Student: A lone cysteine sits in the mostly helical site on this target, a tRNA-splicing endonuclease subunit Sen15 domain-containing protein from Glomeromycetes. What suits this surface?

The target is: MRTMNVISALEQITPFCEKYPQSATHLSQVYLDLTKAKAWKEVKVIEIEPLQRCVIFGNANTETETQIIVPCSSSESWSIERITLLFSSLQSFLNKPSYKSVTLAITFPDSTVVYYKVHEGIVPPTNNCVG

The starting minibinder, where all mutations fall, is: NEDEEEIKLVRRLIRRFSAFMIDAKEFVKNKDYKGLRKYYKSFLKSIEKVVGSSGDEELFEAMKALVQKFLDRLLNQ

Backbone model:
């Protein structure tokens, strides 16, 4: 049972880690937190080529609205310009301008993941400005 | 608990494989194929240690297959 779950996770994540190896740790840590620790049922990794990163679509259960999760490092800086680019790229790429919020999944070296919801046009507190 | 250990195992495997992919691309960029072969063998031994304590031969073979598939794509480009 555990072996099948581990193999399945590796197979799901590895193609994206190959393409974006610098983000592999962040992506894998958030993917595992959502699928194993939080037991989200419908989790899909999506490559957003204009941003050169992956995001995760999912929800805590089938009756919850789909969320867009952005895995990132605690060392990344999120300026107003960068947040604006994130929303414009996602809305254009997904052809869904109705998305008004995303959740940053901020990963730390101690394997902690902090989730912070960001609304379009509102700059989040910059606790990740360690970098 | 069992989910926490599973998460730790997958995280360790992904971290090691991602580092391997970065280094392997550098070996190929430098045309150091003998170095790559030595590195690949060393990498498999490290993965075997990570999964071998669990006694999970199926997982090790799956990891080896993923690594070989990556190398096939890298070397045939």
């Amino acid at each position: 049972m555990r072996t099948m779950n581990v193999i399945s996770a590796l197979e799901q994540i590895t193609p994206f880690c190959e393409k974006y190896p610098q983000s592999a740790t962040h992506l894998s840590q958030v993917y595992l937190d959502l699928t194993k620790a939080k037991a989200w049922k419908e989790v899909k990794v999506i490559e957003i080529e204009p941003l050169q990163r992956c995001v995760i679509f999912g929800n805590a259960n089938t009756e919850t609205e789909t969320q867009i999760i952005v895995p990132c490092s605690s060392s990344e800086s999120w300026s107003i310009e960068r947040i604006t680019l994130l929303f414009s790229s996602l809305q254009s790429f997904l052809n869904k301008p109705s998305y008004k919020s995303v959740t940053l999944a901020i990963t730390f070296p101690d394997s902690t993941v902090v989730y912070y919801k960001v609304h379009e046009g509102i700059v989040p507190p910059t606790n990740n400005c360690v970098g | 608990n069992e989910d926490e250990e599973e998460i730790k195992l997958v995280r360790r495997l992904i971290r090691r494989f991602s580092a391997f992919m970065i280094d392997a691309k550098e070996f190929v960029k430098n045309k150091d194929y003998k170095g790559l072969r030595k590195y690949y063998k060393s990498f498999l031994k490290s993965i075997e240690k990570v999964v071998g304590s669990s006694g999970d031969e199926e997982l090790f073979e799956a990891m080896k297959a993923l690594v070989q598939k990556f190398l096939d794509r890298l070397l045939n480009q």

Tutor: Every structure and outcome here reflects a computer prediction of the interface rather than an experiment.

Student: Ile22 touches target Pro21, and Arg73 forms a salt bridge with target Glu18. What do Ile22Asp and Arg73Phe do?

Tutor: Predicted affinity is far lower, and no reliable pose emerges. Charging a nonpolar contact or removing the bridge could each be responsible.

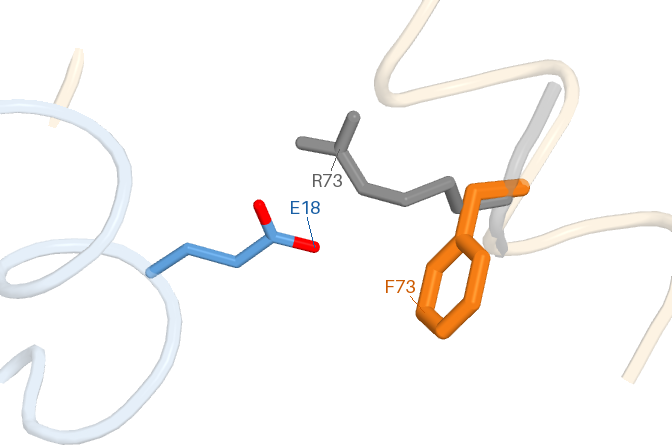
Arg73Phe is overlaid on the earlier pose near target Glu18, with the old side chain gray, the new orange and target residues blue. Each close-up shows one of several predicted models, with close polar atoms joined by dashes; the text goes by what most predictions agree on, which may be fewer bonds.

Student: And Ser54Ala, where serine has no lasting target contact?

Tutor: The modelled interface is essentially unchanged. Alanine makes no steady contact either, and the starting design stays.

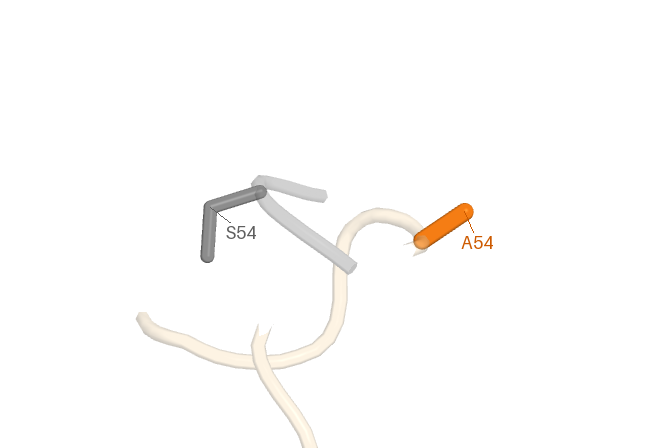
Ser54Ala is shown with the old binder overlaid on the new pose and no target residue nearby.

Student: Ile7 rests on target Leu32 and Lys36, while Arg11 hydrogen-bonds to target Ser111. What about Ile7Val with Arg11Ile?

Tutor: Predicted affinity holds about level, so neither is adopted. Valine keeps both partners, and isoleucine trades the hydrogen bond for packing on target Gln29, perhaps an even exchange.

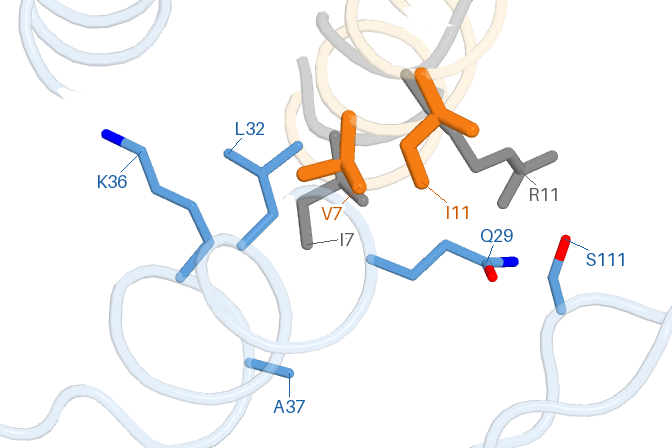
Arg11Ile and Ile7Val appear with target Gln29, Leu32, Lys36 and Ser111.

Student: Glu6 contacts target Arg2 and Val6 and pairs with target Lys36; Phe17 touches target Thr14. How do Glu6Gln and Phe17Glu fare?

Tutor: They are predicted to impair binding severely, leaving the placement uncertain. The loss of a salt bridge, of aromatic packing or of both may explain it.

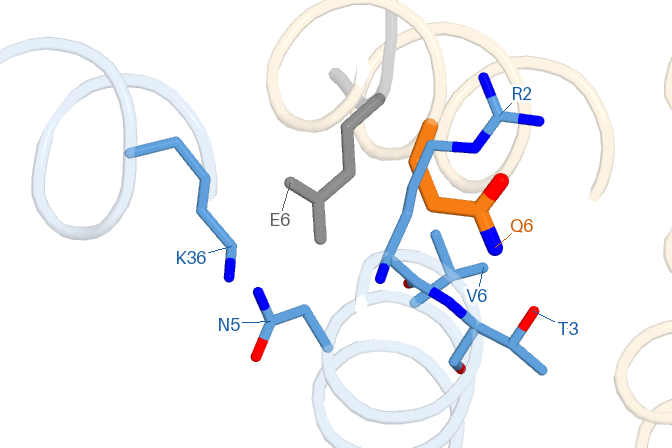
Glu6Gln is overlaid on the earlier pose beside target Arg2, Val6 and Lys36.

Student: What of Asp3Trp, Val10Tyr and Met21His? Asp3 grazes target Lys36, Val10 nestles against target Val6, Ala9 and Leu32, and Met21 meets target Cys17 and Glu18.

Tutor: The modelled interface deteriorates sharply, with no dependable pose. Tyrosine may be too large for valine's niche, though the other mutations could contribute.

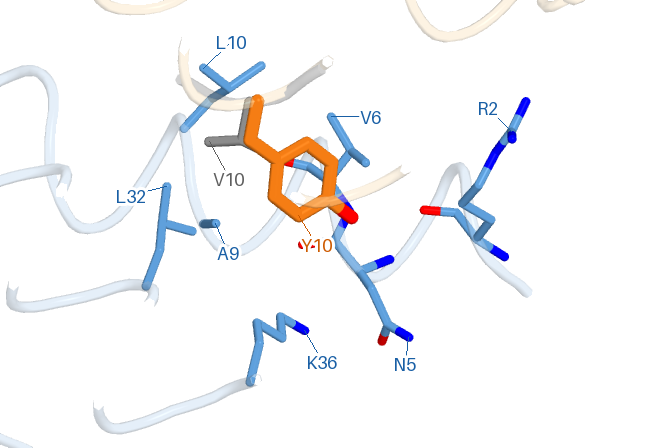
Val10Tyr is overlaid on the earlier pose among target Val6, Ala9 and Leu32.

Student: Ala62 touches target Ile7. What happens with Ala62Tyr?

Tutor: Predicted affinity is higher, making this the best design so far. Tyrosine spans target Ile7, Leu10 and Glu11, so its ring probably covers surface that alanine cannot reach.

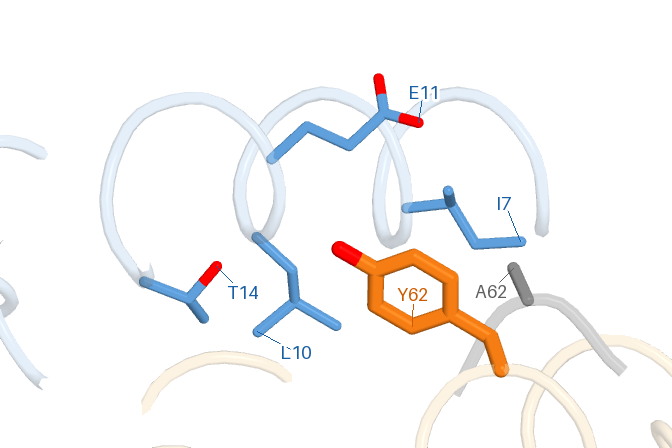
Ala62Tyr is shown with target Ile7, Leu10 and Glu11.

Student: On that design, Glu2 brushes target Arg2, Ile14 contacts target Leu10, Cys17, Ala24 and Ser28, and Met21 meets target Cys17, Glu18 and Pro21. What about Glu2Asp, Ile14Thr and Met21Val?

Tutor: The modelled interface improves, and all three carry forward. Aspartate forms a salt bridge with target Arg2, threonine sits against target Cys17 and Ser28, and valine against target Glu18 and Pro21. Smaller side chains may seat the helix better, but no single mutation can take the credit.

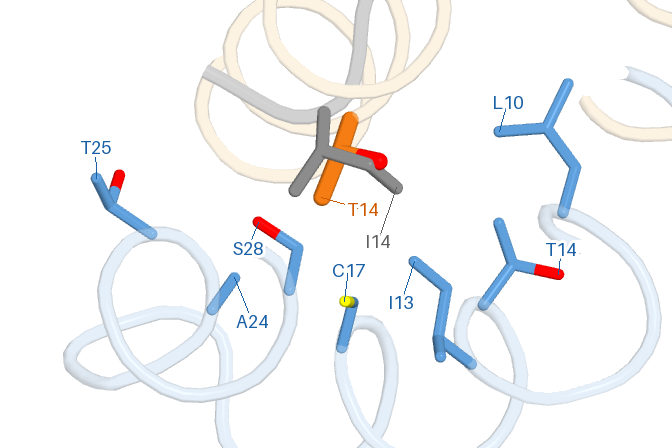
Ile14Thr appears among target Leu10, Cys17, Ala24 and Ser28.

Student: Ile7 still touches target Leu32 and Lys36, and Arg11 still bonds to target Ser111. What do Ile7Val and Arg11Ile do here?

Tutor: This time they are predicted to improve binding, and both are kept. Valine retains its partners, while isoleucine reaches target Leu32 as well as Gln29. That extra nonpolar packing may be why the same pair fares differently in this background.

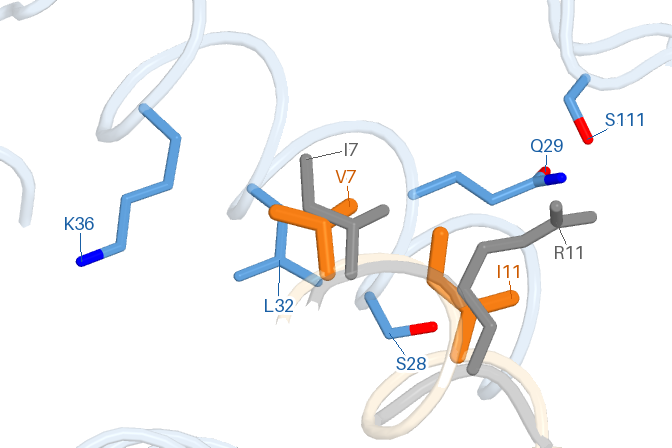
Arg11Ile and Ile7Val are drawn with target Gln29, Leu32, Lys36 and Ser111.

Student: And Glu6Tyr, Glu58Asn and Leu59Lys? Glu6 engages target Arg2, Asn5 and Val6, Glu58 lies on target Thr3 and Ile7, and Leu59 on target Val6.

Tutor: Predicted affinity is lower. Tyrosine moves to target Ala9 and Lys36, asparagine loses steady contact, and lysine only grazes target Leu10. Reduced packing around target Val6 is a plausible cost.

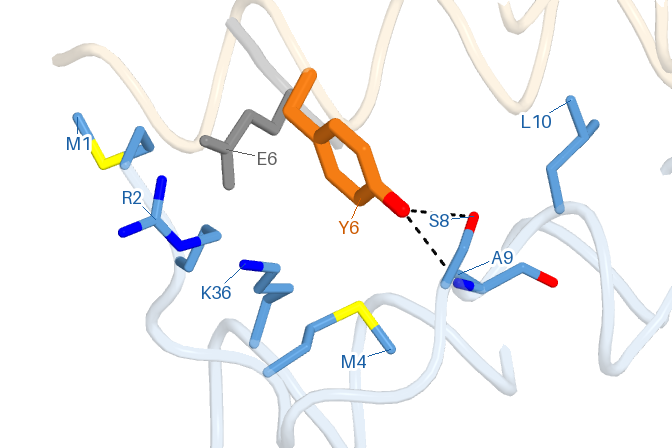
Glu6Tyr is shown with target Arg2, Ala9 and Lys36.

Student: Leu59 touches target Val6, and Tyr62 covers target Ile7, Leu10 and Glu11. What follows from Leu59Ser and Tyr62Pro?

Tutor: The modelled interface deteriorates greatly. Both new residues touch only target Ile7. Nonpolar coverage shrinks, and proline may also distort the binder's third helix.

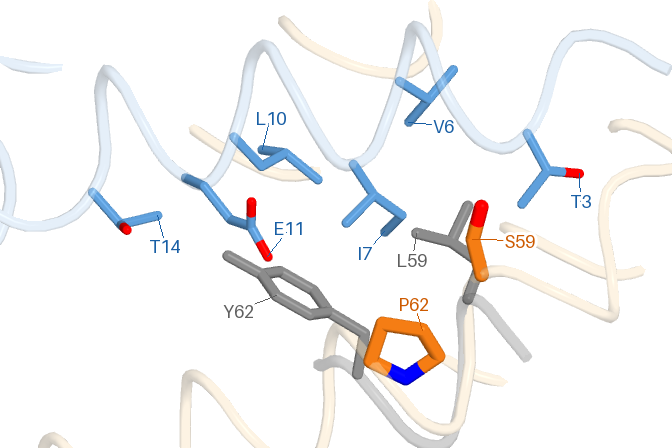
Tyr62Pro and Leu59Ser appear with target Val6, Ile7, Leu10 and Glu11.

Student: How about Ser18Asn and Leu59Ile, where serine meets target Pro21 and leucine target Val6?

Tutor: Predicted affinity is much lower. Asparagine touches target Ala24, and isoleucine reaches target Thr3, Val6 and Ile7. Binder Thr14 loses target Cys17 and its hydrogen bond to target Ser28, suggesting disturbed seating, though the contacts hardly explain so large a drop.

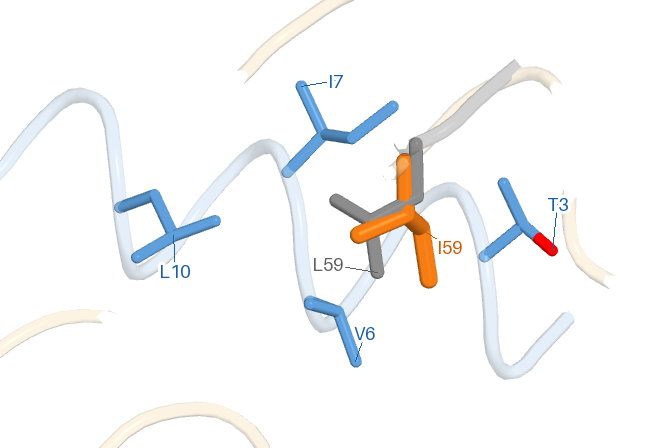
Leu59Ile is drawn with target Thr3, Val6 and Ile7.

Student: Asp3 now has no steady partner, Arg15 skims target Thr25, and Ser18 rests on target Pro21. What do Asp3Glu, Arg15Thr and Ser18Gly do?

Tutor: Together they are predicted to improve binding, and this variant becomes the best design so far. Glutamate reaches target Lys36, threonine hydrogen-bonds to target Thr25, and glycine just brushes target Pro21 and Ala24. The added contacts may help, as may the room glycine leaves.

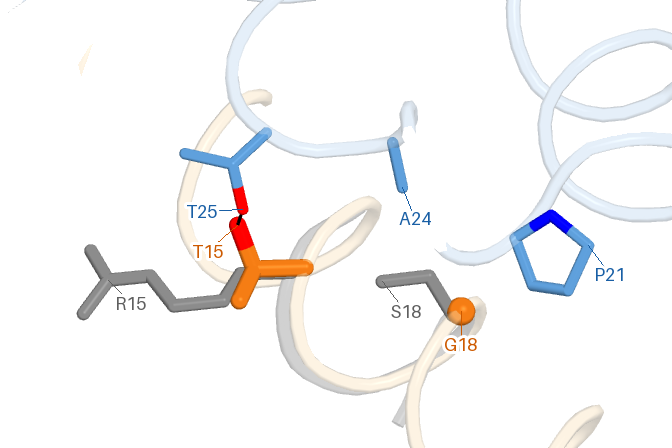
Ser18Gly and Arg15Thr are shown with target Pro21, Ala24 and Thr25.

Student: From there, what about Gly18Tyr at that light contact, plus Asp56Gly, where aspartate hydrogen-bonds to target Thr3?

Tutor: The modelled interface deteriorates badly. Tyrosine contacts target Cys17, Glu18, Pro21 and Ala24, but the pose shifts, and Gly56 has no steady partner. The ring may push the binder aside, and the lost loop bond may add to the cost.

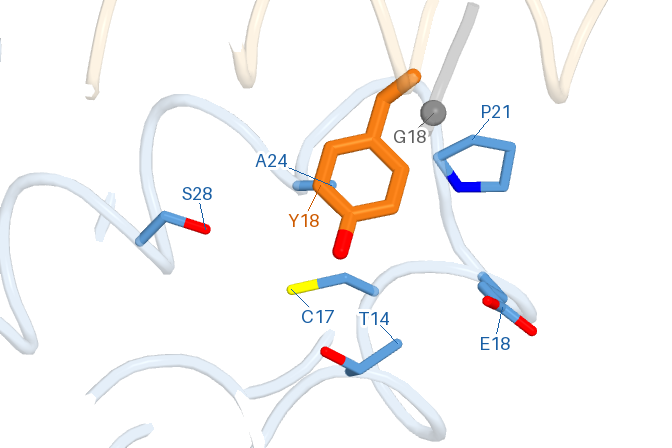
Gly18Tyr appears among target Cys17, Glu18, Pro21 and Ala24.

Student: Glu6 touches target Met1, Arg2 and Val6, and Ile22 meets target Pro21 and Gln22. What of Glu6Asp and Ile22Val?

Tutor: Predicted affinity is about the same, so neither is kept. Aspartate hydrogen-bonds to target Thr3 and Met4, and valine retains target Pro21. Binder Asp56 and Glu58 lose packing on target Thr3, perhaps offsetting the gains.

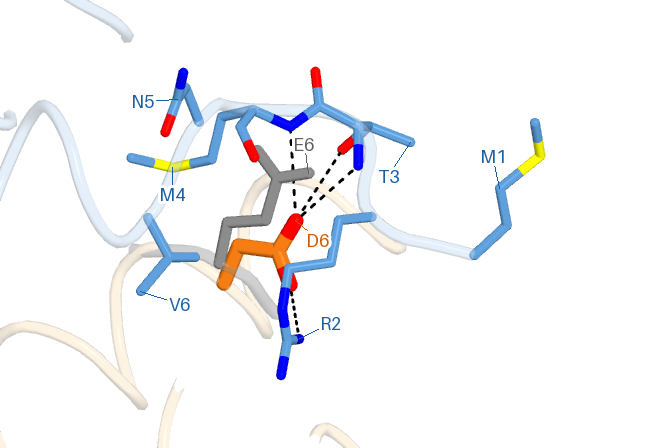
Glu6Asp is drawn with target Arg2, Thr3, Met4 and Val6.

Student: And Leu13Lys, Phe17Leu and Arg73Phe? Leu13 lies on target Leu10, Phe17 on target Thr14, Cys17 and Glu18, and Arg73 pairs with that glutamate.

Tutor: This variant is predicted to impair binding heavily, and it has no trustworthy pose. It puts charge at a nonpolar contact, shrinks an aromatic residue and removes a salt bridge, any of which could matter.

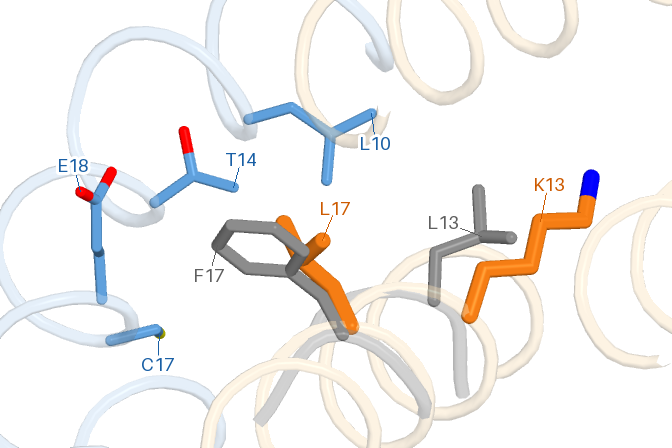
Phe17Leu and Leu13Lys are overlaid on the earlier pose near target Leu10, Thr14, Cys17 and Glu18.

Student: Glu58 contacts target Thr3 and Ile7, and Phe70 leans on target Glu18. How do Glu58Thr and Phe70Asp fare?

Tutor: Predicted affinity is far lower. Threonine keeps only target Thr3, while aspartate brings a negative charge close to target Glu18. Repulsion and lost packing are both likely contributors.

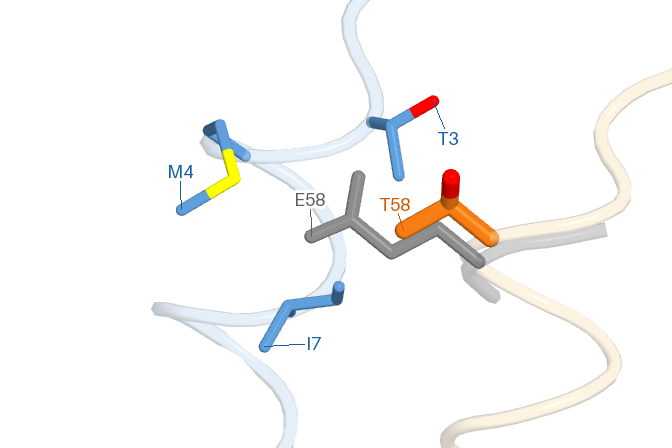
Glu58Thr is shown with target Thr3, Met4 and Ile7.

Student: Which design is best overall?

Tutor: The one combining Glu2Asp, Asp3Glu, Ile7Val, Arg11Ile, Ile14Thr, Arg15Thr, Ser18Gly, Met21Val and Ala62Tyr. Its interface is confidently modelled, and its predicted affinity is far higher than the starting design's.

Its sequence is: NDEEEEVKLVIRLTTRFGAFVIDAKEFVKNKDYKGLRKYYKSFLKSIEKVVGSSGDEELFEYMKALVQKFLDRLLNQ

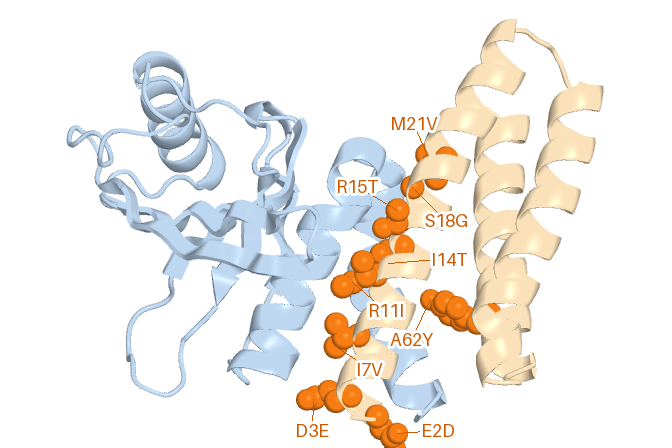
The final complex shows the target in pale blue and the binder in pale orange, with side chains that differ from the start as orange spheres.

Student: So what does this target want from a binder?

Tutor: The predictions favor an interface carried by the binder's first and third helices, though most positions change only in combination. On the first, they favor compact nonpolar residues at 7, 10 and 11 around target Leu32, leucine at 13 against target Leu10, and phenylalanine at 17. Threonines at 14 and 15 supply hydrogen bonds to target Ser28 and Thr25. Near target Pro21, position 18 is best kept small and 21 and 22 nonpolar, while acidic residues suit 2, 3 and 6, near target Arg2 and Lys36.

On the third helix, tyrosine at 62 is the one gain isolated by a single mutation. The predictions also favor keeping binder Asp56, Glu58 and Leu59 by target Thr3, Val6 and Ile7, and binder Phe70 and Arg73 by target Glu18. They disfavor variants with bulk at 10 or 18, proline at 62, charges replacing nonpolar contacts, or an acid facing target Glu18.